Reading substitutions in a nanobody against a Mor domain protein

The target is a Mor transcription activator domain-containing protein from Levilactobacillus: MNLDEIENWQGLYRELAQVVGPEVTKTLCAYYGGSQVNFPKRLWDPQREALTIQREWVAGTSVSQLARQHNYSSRTIRRILAKFSA

The starting binder is a nanobody: QVQLVESGGGLVQAGGSLRLSCAASGFTFKIILTRWYRQAPGKEREWVAAINVASGSTYYADSVKGRFTISRDNAKNTVYLQMNSLKPEDTAVYYCNVVSIDRGGNLYDYWGQGTQVTVSA

Folding the sequences together gives this model.
């Protein structure tokens, strides 16, 4: 079995190799193999994003515009803004 | 019935000062933010300054930073905009905007009728 052929890799590692390439995938396997890792939906730090949303809202950006710009529902935007008043 | 009363506008020479007031009454929901906007003839309304009414944190547009100061008197439900070093480009109708929040987290915007500020060269 040739371990450099990605078709011989476990399914998760074959999928990762298609996204980030086989060399980065080997690095991920070496560092995180055997671990449980949750990938959050969003790349951004949620606390820092909330502060950005609040600042933009203070400066007049509407809830609907914030929802579109940050890919949140309006309900989520209002929840973030409610913490502004707490 | 909610009321916002703006005052303090007028005519002033460049370099002068004015203090605007926005007095709020009749609110049943918590006021969380007061903003000032301005609109010059033929231009879109622009944001000028804001204050978090609970914490006292203040925010300014770059065009007025260092010249304008927003403050509050929570006992009177009144927010002030101290405008110093006024320039002709500050000439506009200034509007107070108040935002309140209900127990369900819904936000409500209220607008004053505006007060004219005219800065002559």
């Amino acid at each position: 079995m040739n371990l450099d052929e990605i078709e011989n890799w476990q399914g998760l590692y074959r999928e990762l190799a298609q996204v980030v390439g086989p060399e980065v995938t080997k690095t991920l396997c070496a560092y995180y193999g055997g671990s449980q890792v949750n990938f959050p939906k969003r790349l951004w730090d949620p606390q820092r994003e909330a502060l950005t949303i609040q600042r933009e809202w203070v400066a007049g950006t509407s809830v609907s515009q914030l929802a579109r710009q940050h890919n949140y529902s309006s309900r989520t935007i209002r929840r973030i803004l409610a913490k502004f008043s707490a | 019935q909610v009321q916002l009363v703006e005052s303090g506008g007028g005519l002033v020479q460049a370099g002068g000062s004015l203090r605007l007031s926005c007095a709020a009454s009749g609110f049943t929901f918590k006021i969380i933010l007061t903003r000032w906007y301005r609109q010059a003839p033929g231009k879109e309304r622009e944001w000028v300054a804001a204050i978090n009414v609970a914490s006292g944190s203040t925010y300014y547009a770059d065009s007025v930073k260092g010249r304008f100061t927003i403050s509050r008197d929570n006992a009177k439900n009144t927010v002030y905009l101290q405008m110093n070093s006024l320039k002709p480009e500050d000439t506009a109708v200034y509007y107070c905007n108040v935002v309140s929040i209900d127990r369900g987290g819904n936000l409500y915007d209220y607008w004053g009728q505006g007060t004219q500020v005219t800065v002559s060269a």

The site is mostly helical, comprising target W57, V58, A59, V63, R78, L81, A82, F84 and S85, with G60 and A86 in loops. Numbering runs sequentially along each chain, without an antibody scheme. Every structure and effect on binding here comes from computation, not experiment. Each step alters the running best, initially the starting nanobody, and is compared with it. Substitutions always belong to the binder.

Does K30Q/L33W help, hurt or leave binding alone? It is predicted to hurt. In CDR1, K30 hydrogen-bonds to the backbone of target S85, while L33 packs against target W57, V58 and F84. The variant has no reliable pose. Tryptophan may be too bulky here, but the two effects cannot be separated.

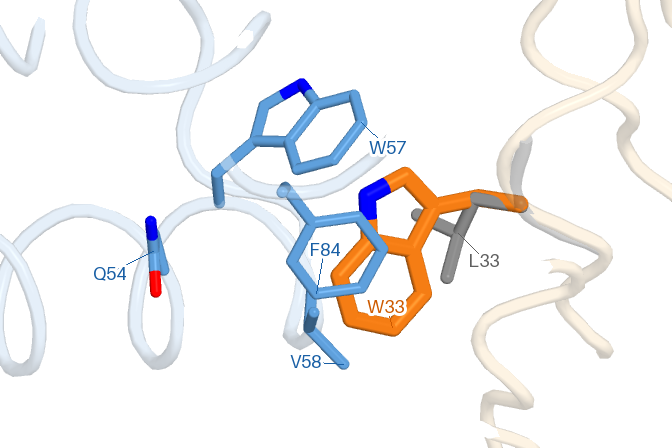
L33W is overlaid on the earlier pose near target W57, V58 and F84, with the old side chain gray, the new one orange and target residues blue. Only one of the repeated predictions is pictured each time, with dashes for its possible hydrogen bonds; the text goes by what most predictions agree on, which may be fewer bonds.

Should R35K/Y59G count as a gain-of-binding variant? No, it is expected to lose binding. R35 in CDR1 hydrogen-bonds to the backbone of target W57 and V58, and Y59 in CDR2 rests against target V58 and F84. The variant cannot be placed confidently. Lysine offers fewer hydrogen-bond donors and glycine removes an entire ring, so either could be responsible.

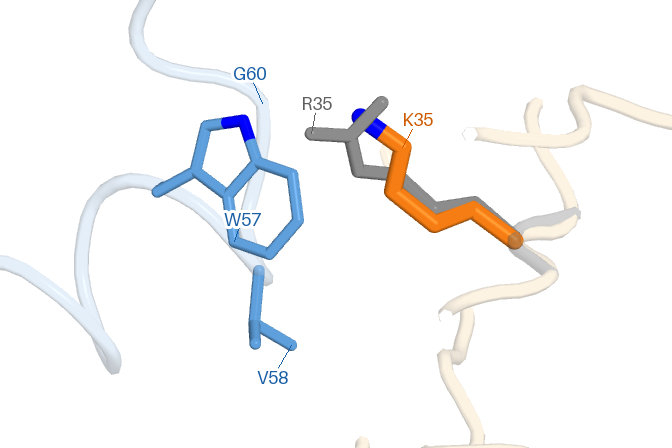
R35K is overlaid on the earlier pose beside target W57, V58 and G60.

Is L33G good or bad for binding? Bad, by prediction, and its binding geometry is uncertain. Glycine has no side chain to replace leucine against target W57, V58 and F84. It probably leaves this hydrophobic patch uncovered and may also loosen CDR1.

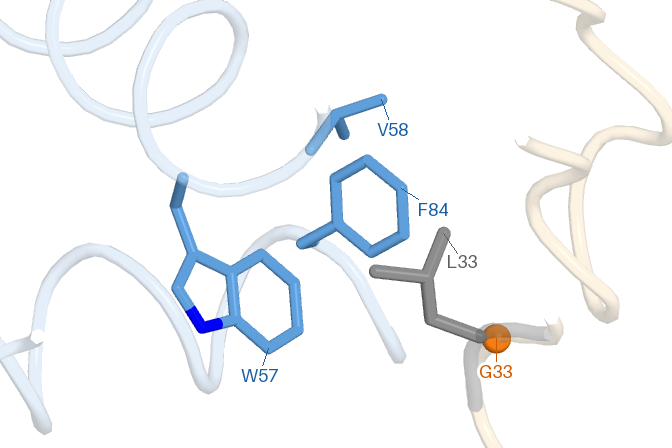
L33G is overlaid on the earlier pose near target W57, V58 and F84.

Which way does I32L shift affinity? Downward, in the model. I32 in CDR1 lies against target W57 and S85, and no dependable pose emerges with leucine. The two side chains match in size and are both nonpolar, which suggests that shape matters: isoleucine branches next to the backbone, leucine one carbon farther out.

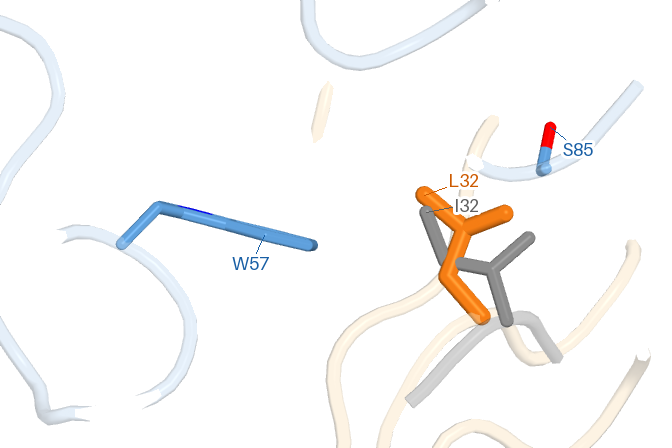
I32L is shown with target W57 and S85.

Is L33Y harmful or helpful to the complex? The prediction is harmful, with the pose left unresolved. Tyrosine puts a rigid ring and a hydroxyl where leucine meets target W57, V58 and F84. Since glycine also fares worse, this spot seems to need a particular fit, which extra bulk does not supply.

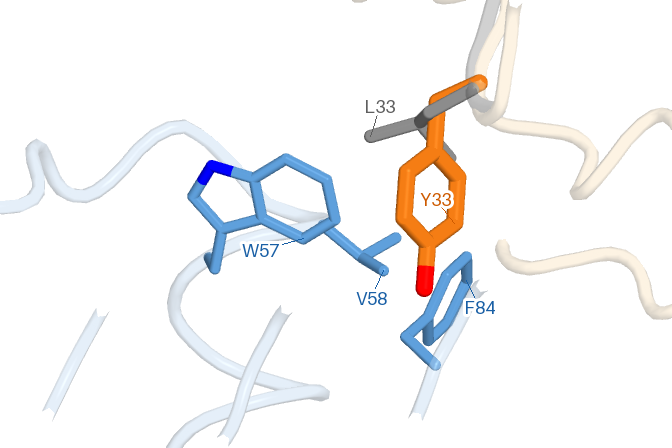
L33Y is overlaid on the earlier pose near target W57, V58 and F84.

How would you rate V99Y: helpful, hurtful or neutral? It hurts predicted binding. V99 in CDR3 touches target W57, and the tyrosine variant finds no convincing placement. Aromatic rings can stack on tryptophan, but there may be room here only for something compact.

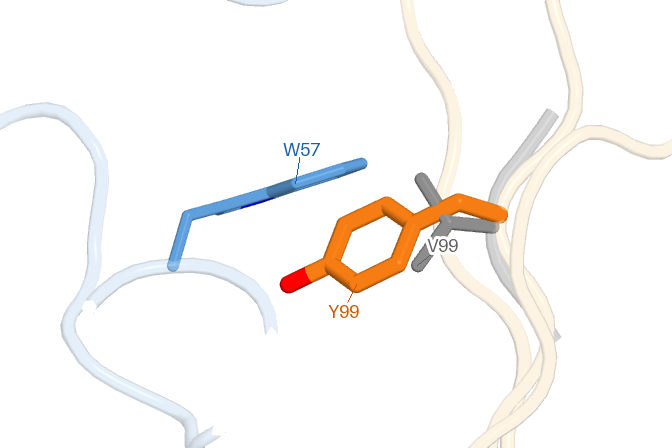
V99Y is overlaid on the earlier pose next to target W57.

Does A50L gain binding? No, the model has it losing binding. A50 in CDR2 only grazes target V58, so a longer side chain might seem able to close the gap. Yet the variant yields no trustworthy pose, perhaps because leucine crowds the target or its own binder neighbors.

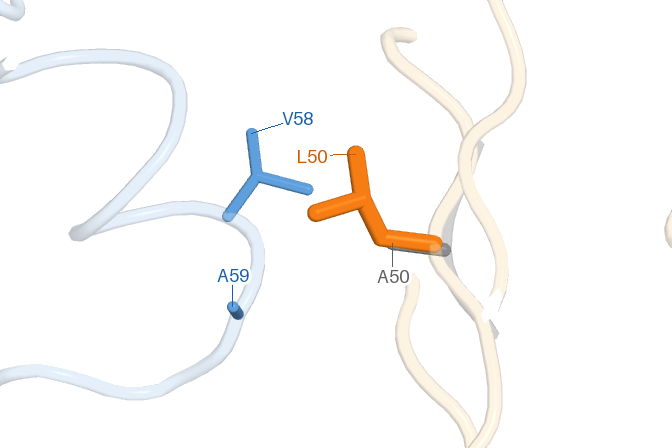
A50L is overlaid on the earlier pose beside target V58 and A59.

Good or bad for binding: R35K/N106Q? The computed answer is bad. R35 supplies hydrogen bonds to the backbone of target W57 and V58, whereas N106 in CDR3 just brushes target R78. With no clear pose for the variant, suspicion falls on R35K as the more involved position, though this pair cannot establish that.

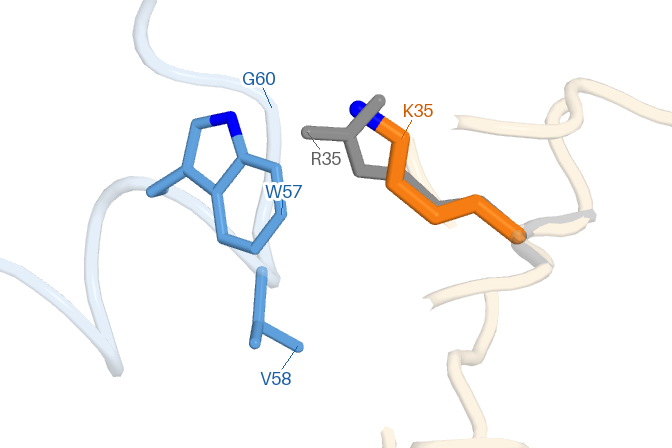
R35K is overlaid on the earlier pose with target W57, V58 and G60.

In which direction does Y59Q/L107I move affinity? Predicted affinity drops, and the variant's placement is uncertain. Glutamine replaces the ring that covers target V58 and F84, while isoleucine reshapes the CDR3 side chain lying on target W57 and L81. Either could weaken hydrophobic packing. The running best is still the starting nanobody.

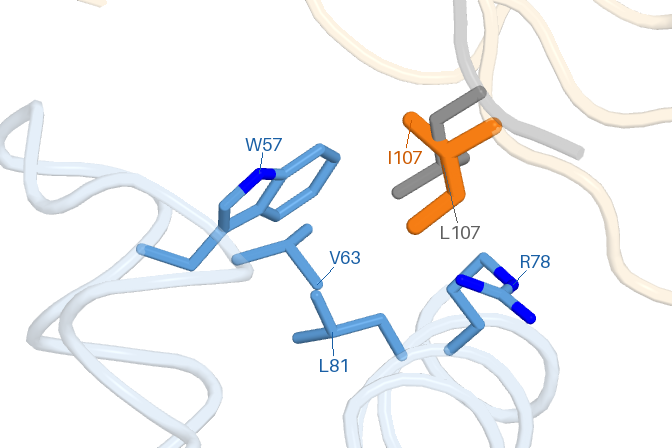
L107I is shown among target W57, V63, R78 and L81.

Is G105D/L107F harmful or helpful? Helpful, according to the model, and the pair becomes the running best. In CDR3, G105 lightly touches target R78, and D105 lightly touches both R78 and A82. F107 keeps leucine's contacts with target W57 and L81. The larger ring may fill that surface better, and aspartate may complement the arginine's positive charge, but neither substitution can take the credit alone.

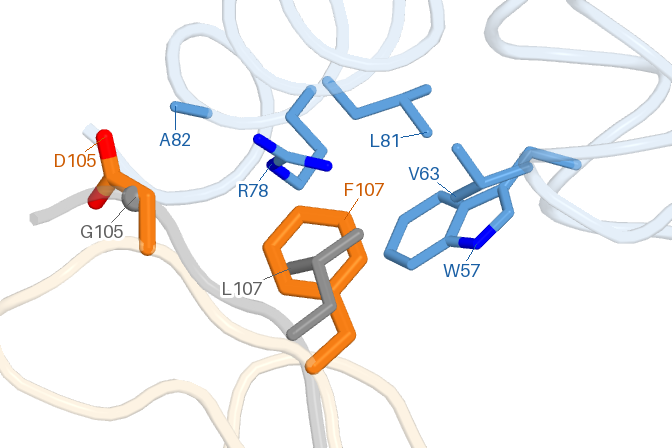
G105D/L107F is shown with target W57, V63, R78, L81 and A82.

Does R35K by itself help, hurt or make no difference? It is computed to hurt, again without a reliable pose. Lysine preserves the positive charge, so charge alone appears insufficient. Arginine's broad guanidinium group is probably what allows hydrogen bonds to the backbone of both target W57 and V58.

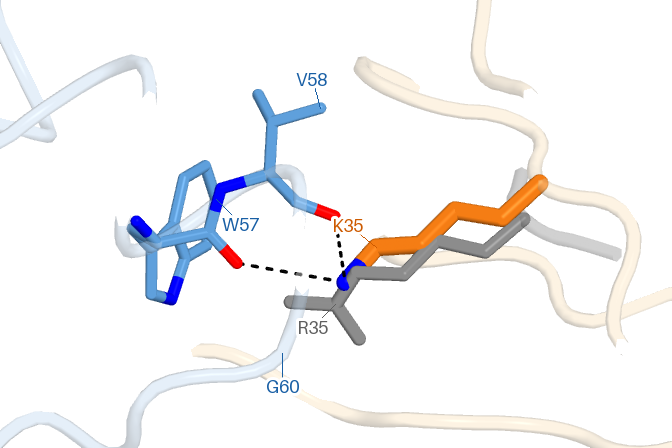
R35K is shown beside target W57, V58 and G60.

Should I32D be considered a gain-of-binding variant? No, the predicted loss is large. Isoleucine offers a nonpolar surface to target W57 and S85, and the aspartate variant cannot be positioned with confidence. Burying a charge without a partner is costly, which may explain the size of the drop.

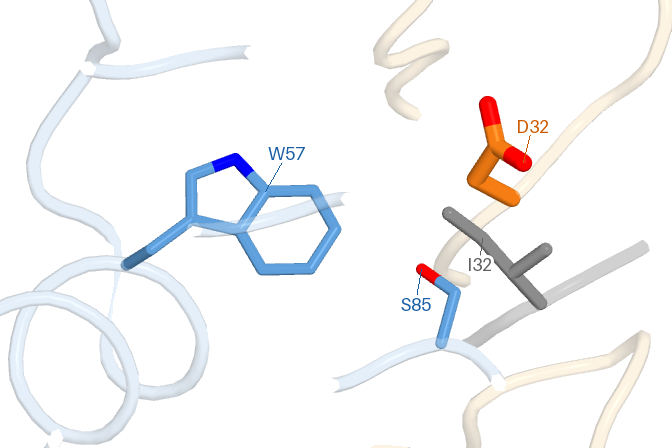
I32D is shown next to target W57 and S85.

Is Y59K good or bad for binding? Very bad, in the model, which settles on no dependable pose. A flexible, charged side chain is probably a poor replacement for a ring against target V58 and F84. The earlier pairs containing glycine or glutamine here fit that reading, though only this step isolates the position.

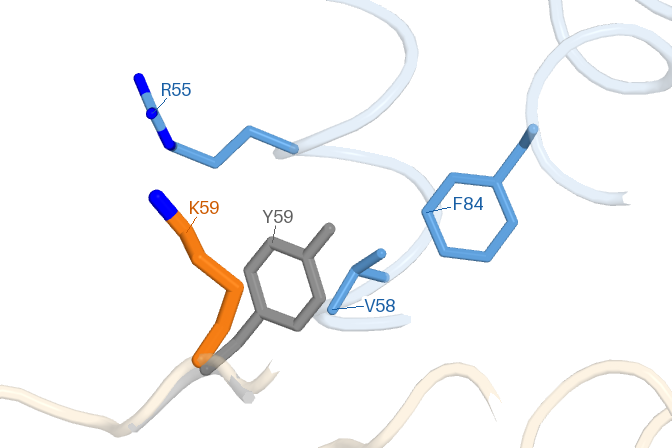
Y59K is overlaid on the earlier pose near target R55, V58 and F84.

Which way does F107Y push affinity? It is expected to fall. F107 sits against target W57 and L81, and adding just a hydroxyl leaves the pose in doubt. That polar group may lack space or a hydrogen-bond partner in these largely nonpolar surroundings.

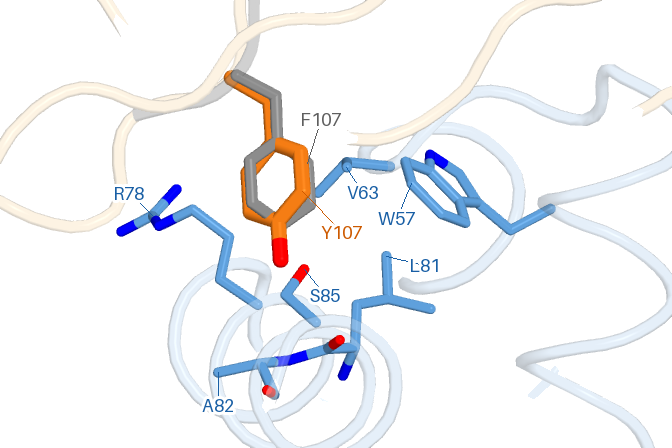
F107Y is shown among target W57, V63, R78, L81, A82 and S85.

Is K30Y/L33I harmful or helpful to the complex? It is predicted to be strongly harmful, and no credible pose results. The pair replaces the lysine that hydrogen-bonds to the backbone of target S85 and moves the branch point of the side chain meeting target W57, V58 and F84. This step cannot apportion the loss between them.

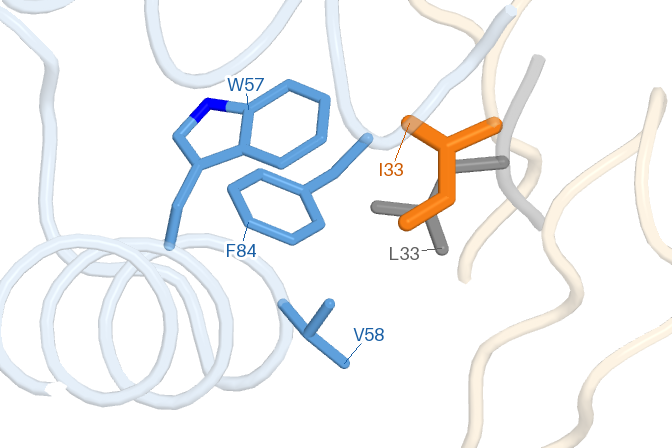
L33I is shown with target W57, V58 and F84.

Would you rate I101M as helping, hurting or neutral? It helps in the model and is carried forward. In the running best, I101 in CDR3 only skims target S85, whereas M101 packs against target A82, plausibly because methionine is longer and more flexible.

The interface also shifts elsewhere. Binder A50 now packs against target V58, binder Y59 hydrogen-bonds to target Q54, and D105 forms a hydrogen bond with target R78 that involves backbone. Binder N52 and Y59 lose their packing on target F84. The gain may therefore reflect a wider resettling.

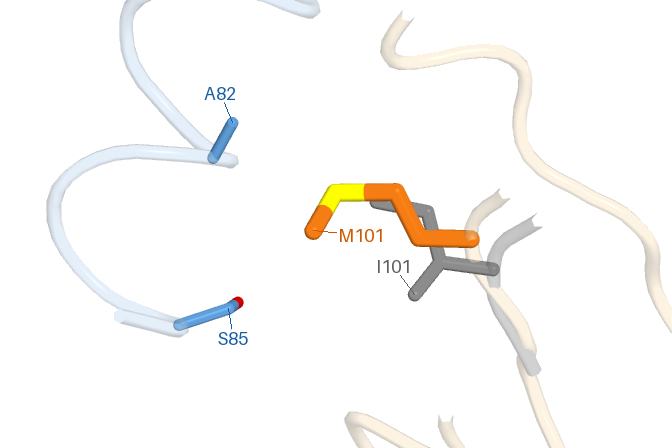
I101M is shown beside target A82 and S85.

Is I32V a gain-of-binding variant? Yes, it gains predicted binding and joins the running best. V32 keeps isoleucine's contact with target S85 but gives up target W57. Binder K30 loses its hydrogen bond to S85, and binder A50 and A54 stop packing against target V58 and S85, respectively. These losses do not explain the improvement. Still, valine shares isoleucine's branching next to the backbone, unlike leucine or aspartate, so that shape may be what suits the position.

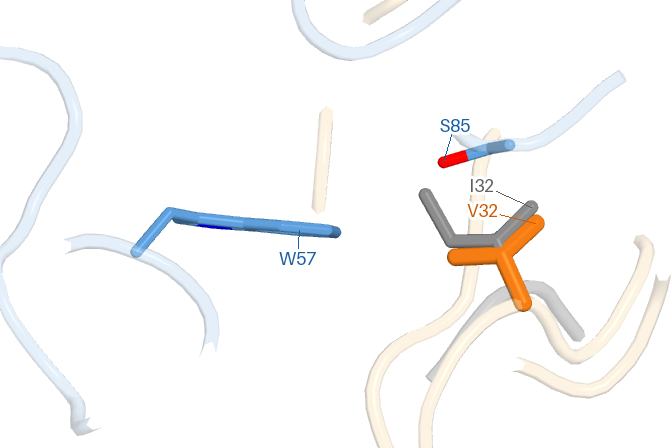
I32V is shown with target W57 and S85.

Good or bad for binding: L33I on its own? Bad, by prediction, so leucine stays. Like L33 in the running best, I33 contacts target W57 and V58. Binder K30 regains its hydrogen bond to the backbone of target S85, but binder V99 loses contact with target W57. The different branching may disturb packing around that tryptophan.

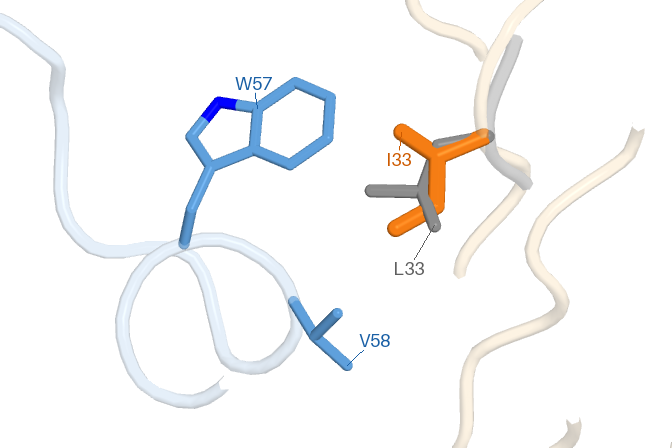
L33I is shown next to target W57 and V58.

The best design overall carries I32V/I101M/G105D/L107F and is predicted to bind far better than the start, with moderate confidence in its modelled interface.

Its sequence is: QVQLVESGGGLVQAGGSLRLSCAASGFTFKIVLTRWYRQAPGKEREWVAAINVASGSTYYADSVKGRFTISRDNAKNTVYLQMNSLKPEDTAVYYCNVVSMDRGDNFYDYWGQGTQVTVSA

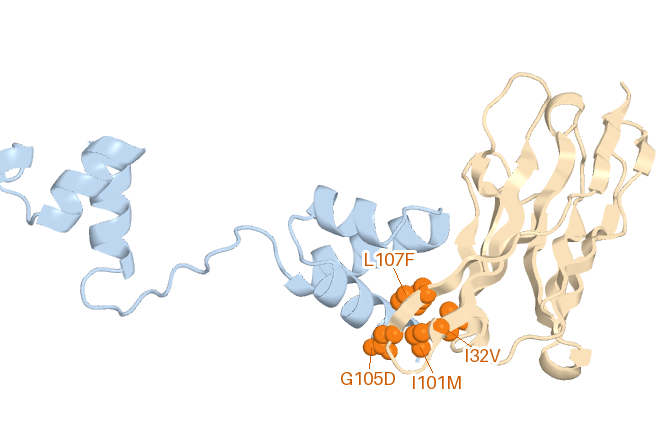
The whole final complex shows the target in pale blue, the binder in pale orange and the side chains that differ from the start as orange spheres.

On this target, the predictions favor closely fitted hydrophobic packing supported by hydrogen bonds to the backbone. Target W57 and V58 form the center. Binder L33 covers both, V99 meets W57, and Y59 spans V58 and F84. Binder R35 hydrogen-bonds to the backbone of W57 and V58, and N52 to that of F84. Framework W47, never varied, hydrogen-bonds to the V58 backbone and packs against target V58 and A59.

Along the target's C-terminal helix, the models prefer compact valine at binder position 32 against S85 and flexible methionine at 101 against A82 and S85. They also favor, as a pair, aspartate at 105 against A82 and phenylalanine at 107 against W57, R78 and L81.

The predictions argue against aspartate at binder position 32, lysine at 59, added bulk at 50 or 99, a hydroxyl on the ring at 107, and every replacement tried at 33. Even conservative substitutions deserve caution, since I32L, L33I and R35K each lower predicted binding.